# Helical recognition of a DUF7344 domain

The target is a DUF7344 domain-containing protein from Natrialbaceae, and the binder is an 89-residue helical miniprotein. All structures and outcomes described here come from computational prediction and evaluation of the interface, not from experiment.

Target sequence: MTDSQTVTIEVETTYDRSPTDLFDAFSDKRRQHVLEYLSDYGIATLDELTTRVASREKKSSEEQQQQIAISLVHHHLPKLEETGIVSYDSDHKNIQLLADPAELAPYLALATDREFGTGGQ

Starting design: SLSEERRNEVIRAFMRSNREALEDMYKRYPDISQETSDRVIRRLPELGREFKEKVARIESEEEAARLFEEFLRKQREIIEEVLREAAAQ

Folding the sequences together gives this model.
Amino acid sequence: MTDSQTVTIEVETTYDRSPTDLFDAFSDKRRQHVLEYLSDYGIATLDELTTRVASREKKSSEEQQQQIAISLVHHHLPKLEETGIVSYDSDHKNIQLLADPAELAPYLALATDREFGTGGQ
Amino acid sequence: SLSEERRNEVIRAFMRSNREALEDMYKRYPDISQETSDRVIRRLPELGREFKEKVARIESEEEAARLFEEFLRKQREIIEEVLREAAAQ
């Protein structure tokens, strides 16, 4: 145990969120898809999130994908930003997960069960 | 051996380093094209997923530090490669 002086890994302090904030974040299917992707990857372009949501909703037209992008930019991402779950850089059109993926995991598991639930499989 | 809590801390630290590297890139290259920026953003998450998978299998702080340093090097190499390719256009 002689490595205490070379600390290259630090824990970032994050905003405190209530369980209600997290439950509300996962209460919408588009936000569920967004948070699932970001929990795995940490960063996404707006186009990647739009494509992911469109794929999950089986929507392929340019008009449908534009409607999804508009809803992400004007409704869903601001909602996630308000509680510090994500950061949206509108200049570079990228989204970064700020919340700890471990904090999201229980809520993601509930959302995934609804999509892949044992009763439906 | 590493606790699950410590593994998550290491993963969070690496995800934070991805964010910091992206912000440093934007500061250094304020005129970066959307296409070039998007190429970096598409490659960094795969690195993060690979890091998370490898953190699950390590057993010591020494292994975590080596893995972290290896992946910081990979992160820098990705950014430099994309920027180099963009400059050649």

The binder's first helix runs from the target's N-terminal loop, around Ile9 and Val11, toward target His92 and Asn94. Along the way, binder Arg12 forms a salt bridge with target Asp100, and binder Arg16 and Arg19 pair with target Glu12. The second helix covers the target strand from Ile43 to Thr45 and the neighbouring Asp40 and Tyr41. From the third helix, Phe68 reaches target Ile9.

Each variant is built on, and compared with, the best design so far, called the incumbent.

## 1. L22F

Binder Leu22, in the first helix, only grazes target Gln96. Replacing it with phenylalanine is predicted to impair binding severely. The variant has no reliable placement on the target, so its contacts cannot be read. A rigid aromatic ring may be a poor fit for the space leucine occupies.

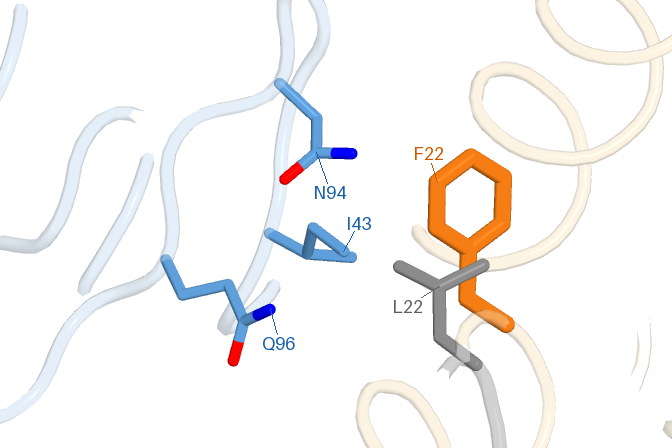
L22F beside target Ile43, Asn94 and Gln96, with the old side chain gray, the new one orange and target residues blue. In every panel, a dashed line is a polar contact in that particular model; the description keeps to bonds found in a majority of the models.

## 2. V10I and Y26R

In the first helix, Val10 rests against target Ile9, while Tyr26 lies against target His92 and hydrogen-bonds to Asn94. Together the changes bring a large loss in predicted binding, and the complex is left uncertain. Arginine can donate hydrogen bonds but lacks tyrosine's ring, a plausible cause, though V10I may also contribute.

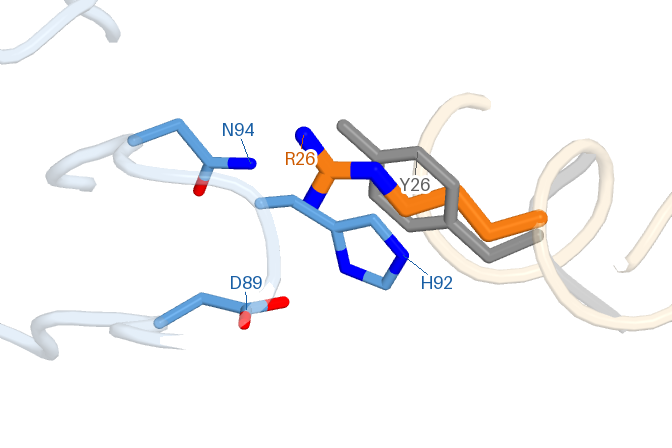
Y26R with target Asp89, His92 and Asn94, the variant overlaid on the earlier design's pose.

## 3. R6K

Arg6, early in the first helix, makes glancing contact with target Ile9. Lysine here is predicted to impair binding, and no dependable pose emerges. The positive charge is preserved, and so marginal a contact does not explain the loss.

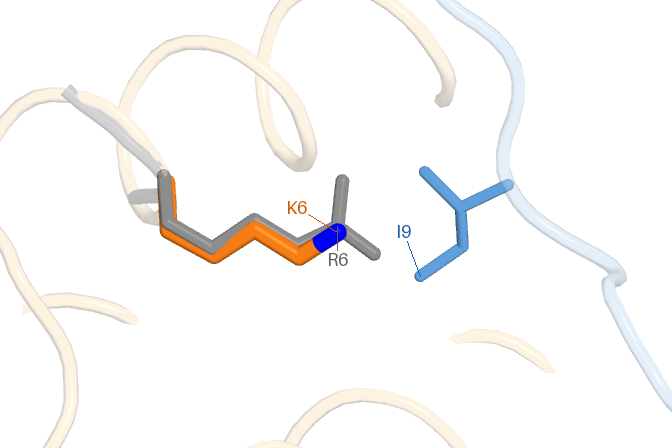
R6K with target Ile9, the variant overlaid on the earlier design's pose.

## 4. Q34E and F68Y

Gln34, in the second helix, hydrogen-bonds to the backbone of target His92, and Phe68 touches target Ile9. Predicted binding falls sharply with this pair, which cannot be docked with confidence. Glutamate loses the amide's hydrogen-bond donor and brings negative charge to an acidic target, while tyrosine adds a hydroxyl to a nonpolar contact. Either could be responsible.

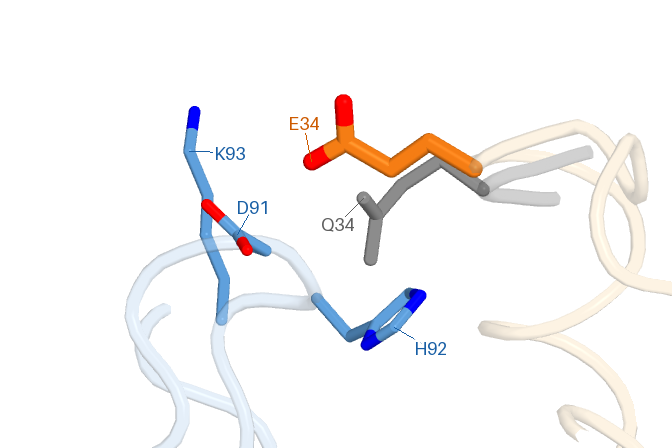
Q34E with target Asp91, His92 and Lys93.

## 5. I41V and R49P

Both positions lie in the second helix. Ile41 sits against target Ile43, Ala44, Thr45 and Asn94, and Arg49 leans on target Tyr41. The pair is predicted to improve binding greatly and becomes the incumbent.

Val41 keeps the same partners with one carbon fewer, while Pro49 makes no consistent contact. The smaller valine may let the helix settle against the strand, or proline may reshape the helix usefully. Their contributions cannot be separated.

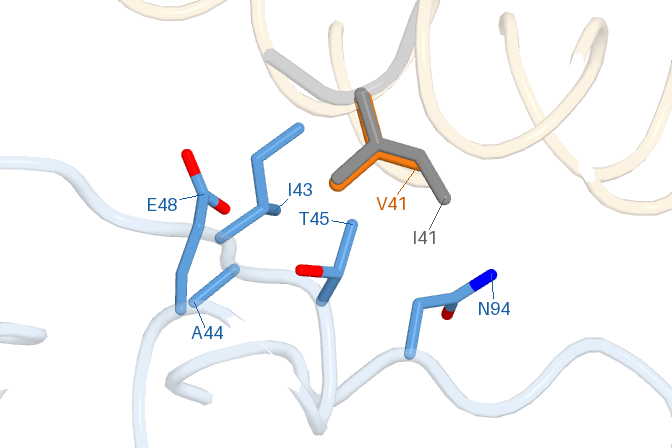
I41V with target Ile43, Ala44, Thr45, Glu48 and Asn94.

## 6. L22F and L44I

In the incumbent, binder Leu22 brushes target Ile43 and Gln96, and Leu44 of the second helix rests on that same Ile43. These changes are predicted to impair binding heavily. Phe22 now presses against Ile43, but Ile44 loses steady contact with the target. Branching closer to the backbone may shorten its reach, although L22F is already unfavourable alone in the starting design.

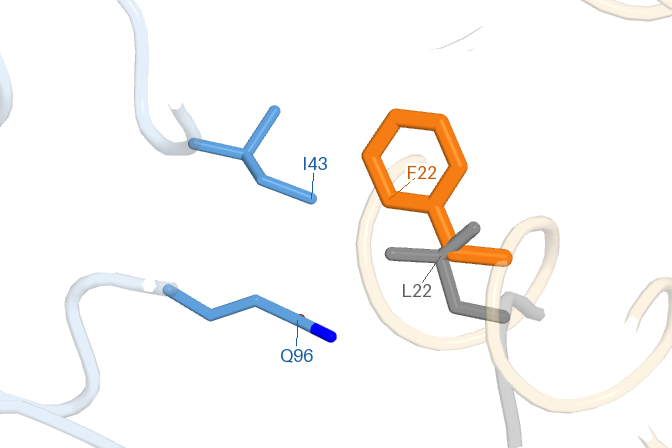
L22F with target Ile43 and Gln96.

## 7. D38E and A65V

Asp38, in the second helix, touches target Thr45 and lies close to the like-charged Asp47. Ala65, in the third, skims target Val7. Enlarging both is predicted to impair binding markedly.

The new residues keep the same neighbours, including the acidic one. Elsewhere, binder Leu22 gains contact with target Ile43 and Phe68 with target Val7, but Gln34 loses its hydrogen bond to His92 and its contact with Lys93. The added bulk may shift the binder, trading a directional bond for packing that does not compensate.

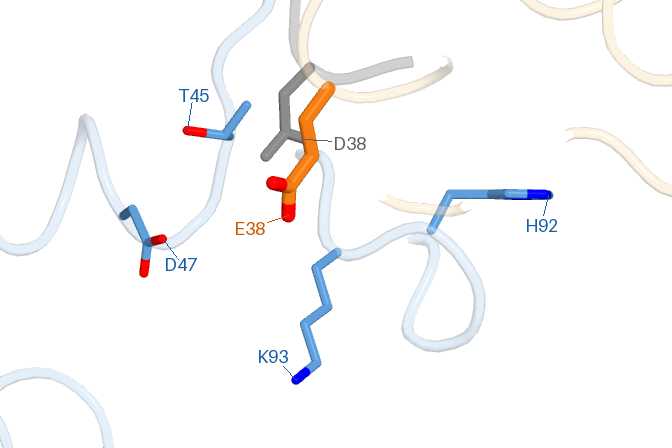
D38E with target Thr45, Asp47, His92 and Lys93.

## 8. Y26L

This variant alters only Tyr26, the partner of target His92 and Asn94. The model predicts a severe impairment of binding and finds no trustworthy arrangement for the complex. Leucine offers neither a flat ring for the histidine nor a hydroxyl for the asparagine, suggesting that hydrophobicity alone is insufficient here.

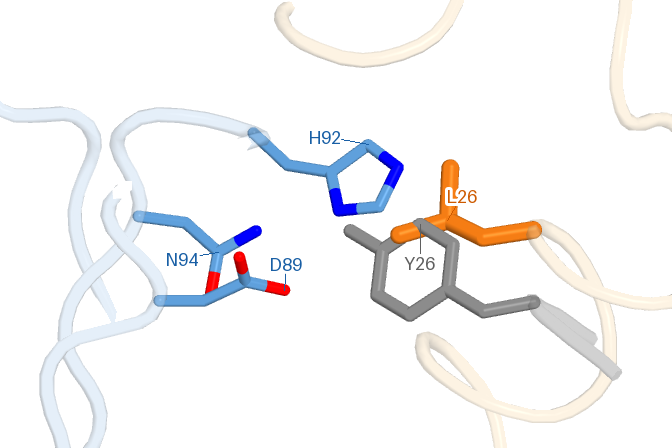
Y26L with target Asp89, His92 and Asn94.

## 9. Y26L and P49R

Here the removal of Tyr26 from target His92 and Asn94 accompanies a return to arginine at Pro49, which has no regular partner. Predicted binding is again far weaker, and the pose unresolved. Y26L alone suffices for such a loss, so the variant reveals little about position 49.

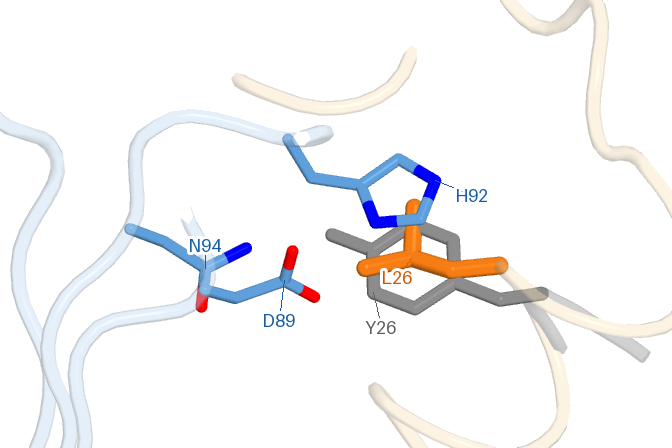
Y26L with target Asp89, His92 and Asn94, the variant overlaid on the earlier design's pose.

## 10. R16N and V41N

Binder Arg16 hydrogen-bonds to the backbone of target Glu10 and forms a salt bridge with Glu12. Val41 covers target Ile43, Ala44, Thr45 and Asn94. Asparagine at both positions is predicted to impair binding greatly, with no credible docking. One change removes a long, positive side chain from an acidic loop and the other makes a nonpolar contact polar, so both are suspects.

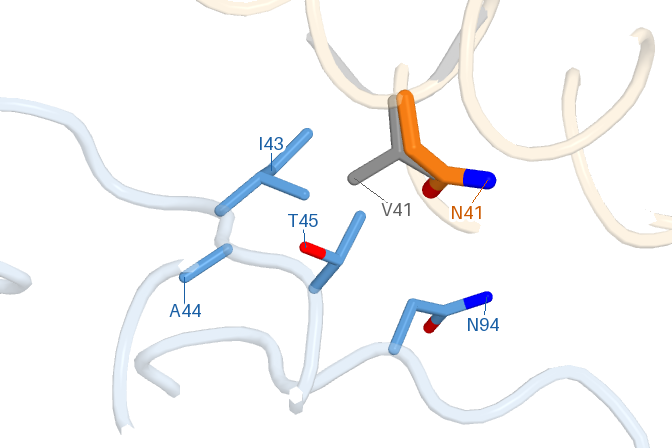
V41N with target Ile43, Ala44, Thr45 and Asn94.

## 11. E9Q

Glu9, in the first helix, lies against target Val11. Its neutral counterpart, glutamine, is predicted to improve binding substantially, and the change is carried forward.

Gln9 keeps the Val11 contact, while binder Arg6 now meets target Ile9 and Phe68 meets target Val7. Val11 is flanked by Glu10 and Glu12, so removing a negative charge probably eases repulsion and lets this loop lie closer.

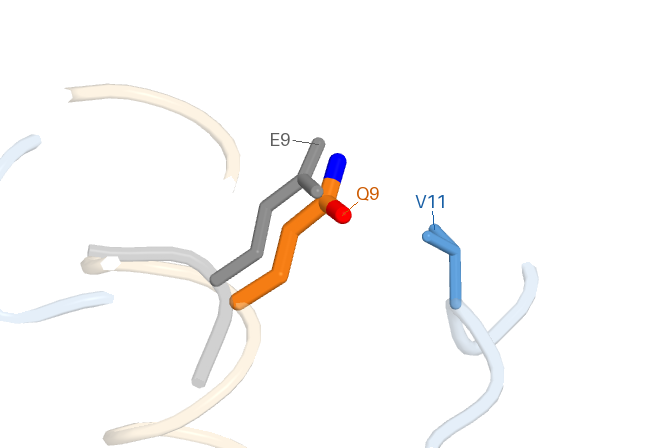
E9Q with target Val11.

## 12. A13M and Y26L

Binder Ala13 lightly touches target Ile9, and farther along the first helix Tyr26 engages target His92 and Asn94. The result is a steep drop in predicted binding, without a well-defined complex. Losing the tyrosine is the likely cause, and any effect of methionine is hidden.

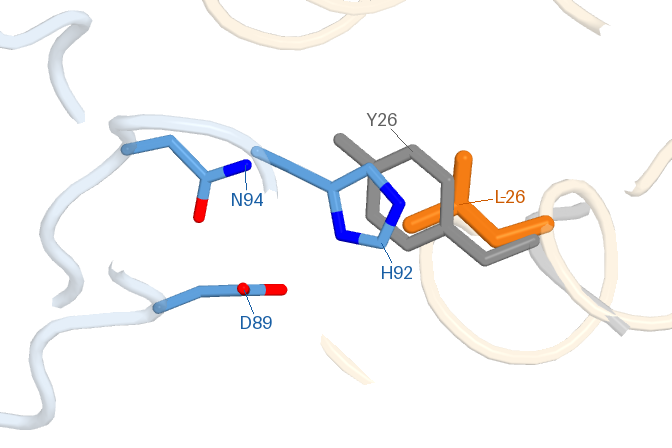
Y26L with target Asp89, His92 and Asn94, the variant overlaid on the earlier design's pose.

## 13. L22I and Q34H

Leu22 now rests on target Ile43, while Gln34 bonds to the His92 backbone and touches Lys93. This combination is predicted to impair binding strongly, and its position on the target is uncertain. Isoleucine branches differently from leucine, and histidine is less flexible than glutamine. Either may spoil the local geometry.

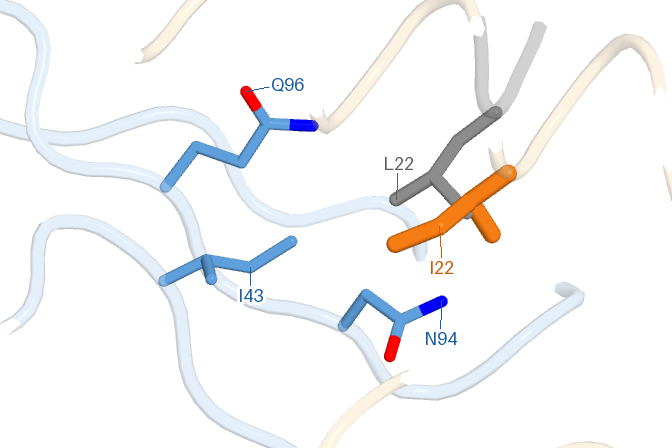
L22I with target Ile43, Asn94 and Gln96.

## 14. M15L

Met15, in the first helix, nestles against target Leu97 and Pro101. Predicted binding declines with leucine in its place. Leu15 no longer reaches Leu97 and only skims target Tyr41, Gly42 and Pro101. Methionine's longer, unbranched chain seems better able to fill this nonpolar site.

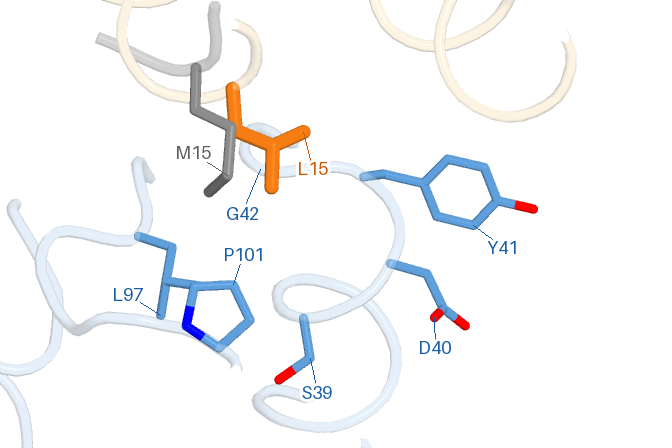
M15L with target Ser39, Asp40, Tyr41, Gly42, Leu97 and Pro101.

## 15. Q34G and R42N

In the second helix, Gln34 engages target His92 and Lys93, and Arg42 lies against target Glu48. Shortening both is predicted to impair binding by a wide margin.

Gly34 has no lasting contact, and Asn42 hydrogen-bonds to target Thr45. Binder Met15 trades target Leu97 for Gly42, Asn8 reaches target Ala102, and Pro49 reaches target Tyr41. These gains apparently cannot offset the losses, which include the Gln34 hydrogen bond and a positive charge beside Glu48.

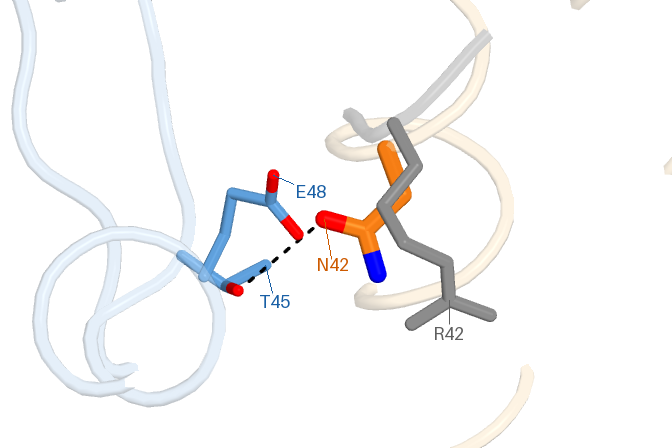
R42N with target Thr45 and Glu48.

## 16. P45L

Pro45, in the second helix, sits against target Tyr41 and Ile43. Leucine is predicted to impair binding. The binder adopts a different pose, with Leu45 against target Phe23, Pro106 and Tyr107. The larger side chain may not fit the original site, or may favour this other hydrophobic patch.

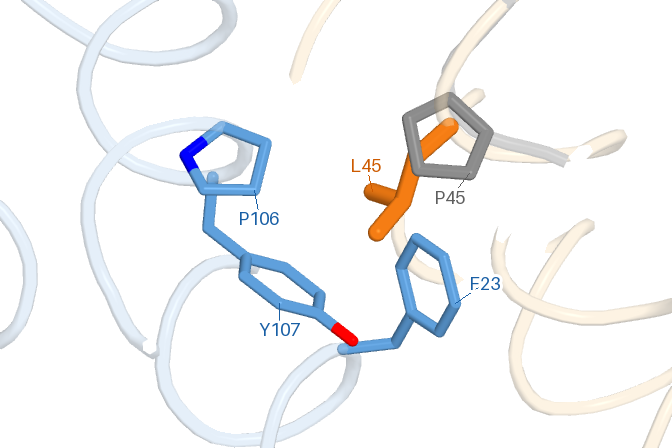
P45L with target Phe23, Pro106 and Tyr107, the old binder overlaid on the new pose.

## 17. P45G and G48N

Pro45 contacts target Tyr41 and Ile43, whereas Gly48, a turn farther along, has no persistent partner. This pair is predicted to improve binding, and both changes are kept.

Gly45 only brushes its former neighbours, but Asn48 hydrogen-bonds to the backbone of target Asp40 and lies against Tyr41. Binder Pro49 also gains contact with Tyr41 and Lys52 forms a salt bridge with Asp40, while Arg6 leaves target Ile9. Glycine may make room for the helix to approach as asparagine secures it, but neither change is tested alone.

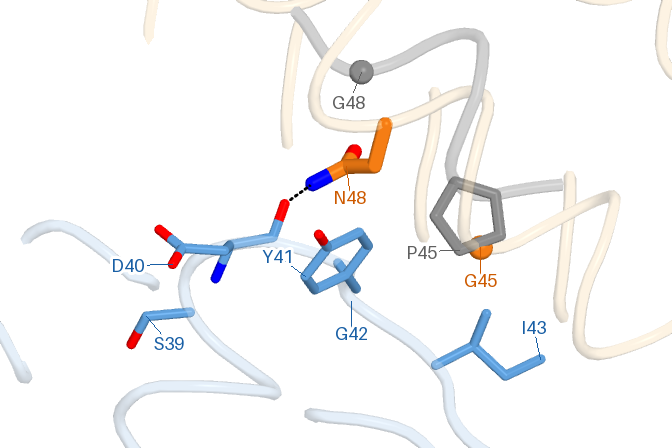
P45G and G48N with target Ser39, Asp40, Tyr41, Gly42 and Ile43.

## The resulting design

The best design overall is variant 17, which carries E9Q, I41V, P45G, G48N and R49P. It is predicted to bind far better than the starting design, and its interface is modelled with confidence.

Final design: SLSEERRNQVIRAFMRSNREALEDMYKRYPDISQETSDRVVRRLGELNPEFKEKVARIESEEEAARLFEEFLRKQREIIEEVLREAAAQ

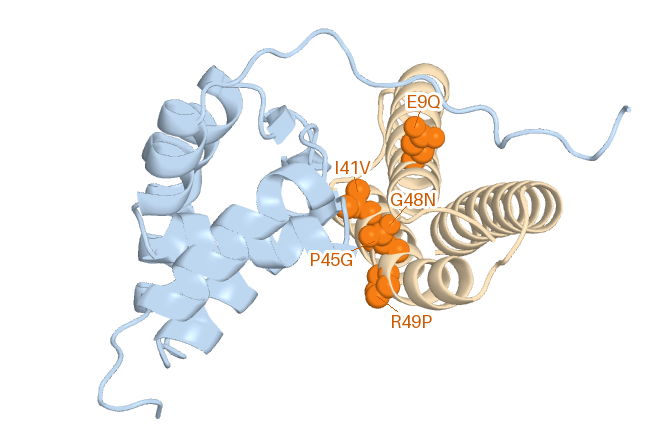
The whole final complex, with the target pale blue, the binder pale orange and side chains that differ from the start as orange spheres.

## What this target wants

At target His92 and Asn94, the predictions favour an aromatic, hydrogen-bonding side chain, supplied by binder Tyr26. Gln34 adds a bond to the His92 backbone. Every variant altering either fares much worse, though only the tyrosine is changed in isolation.

The nonpolar contacts favour a precise fit: flexible Met15 against target Leu97 and Pro101, Leu22 against target Ile43, and compact Val41 over the strand. Predictions argue against leucine at binder positions 15, 26 and 45, and phenylalanine at 22. At target Asp40 and Tyr41, they favour Gly45 together with the amide of Asn48, supported by Pro49 and Lys52, although the individual shares are unknown.

The acidic surface appears to prefer neutral or positive partners. Binder Gln9, which ends up against target Ile9, is favoured over glutamate, and Arg12, Arg16 and Lys52 finish in salt bridges with target Asp100, Glu10 and Asp40. Overall, the predictions favour avoiding negative charge beside the N-terminal loop, and avoiding new contacts that come at the cost of the hydrogen bonds around His92.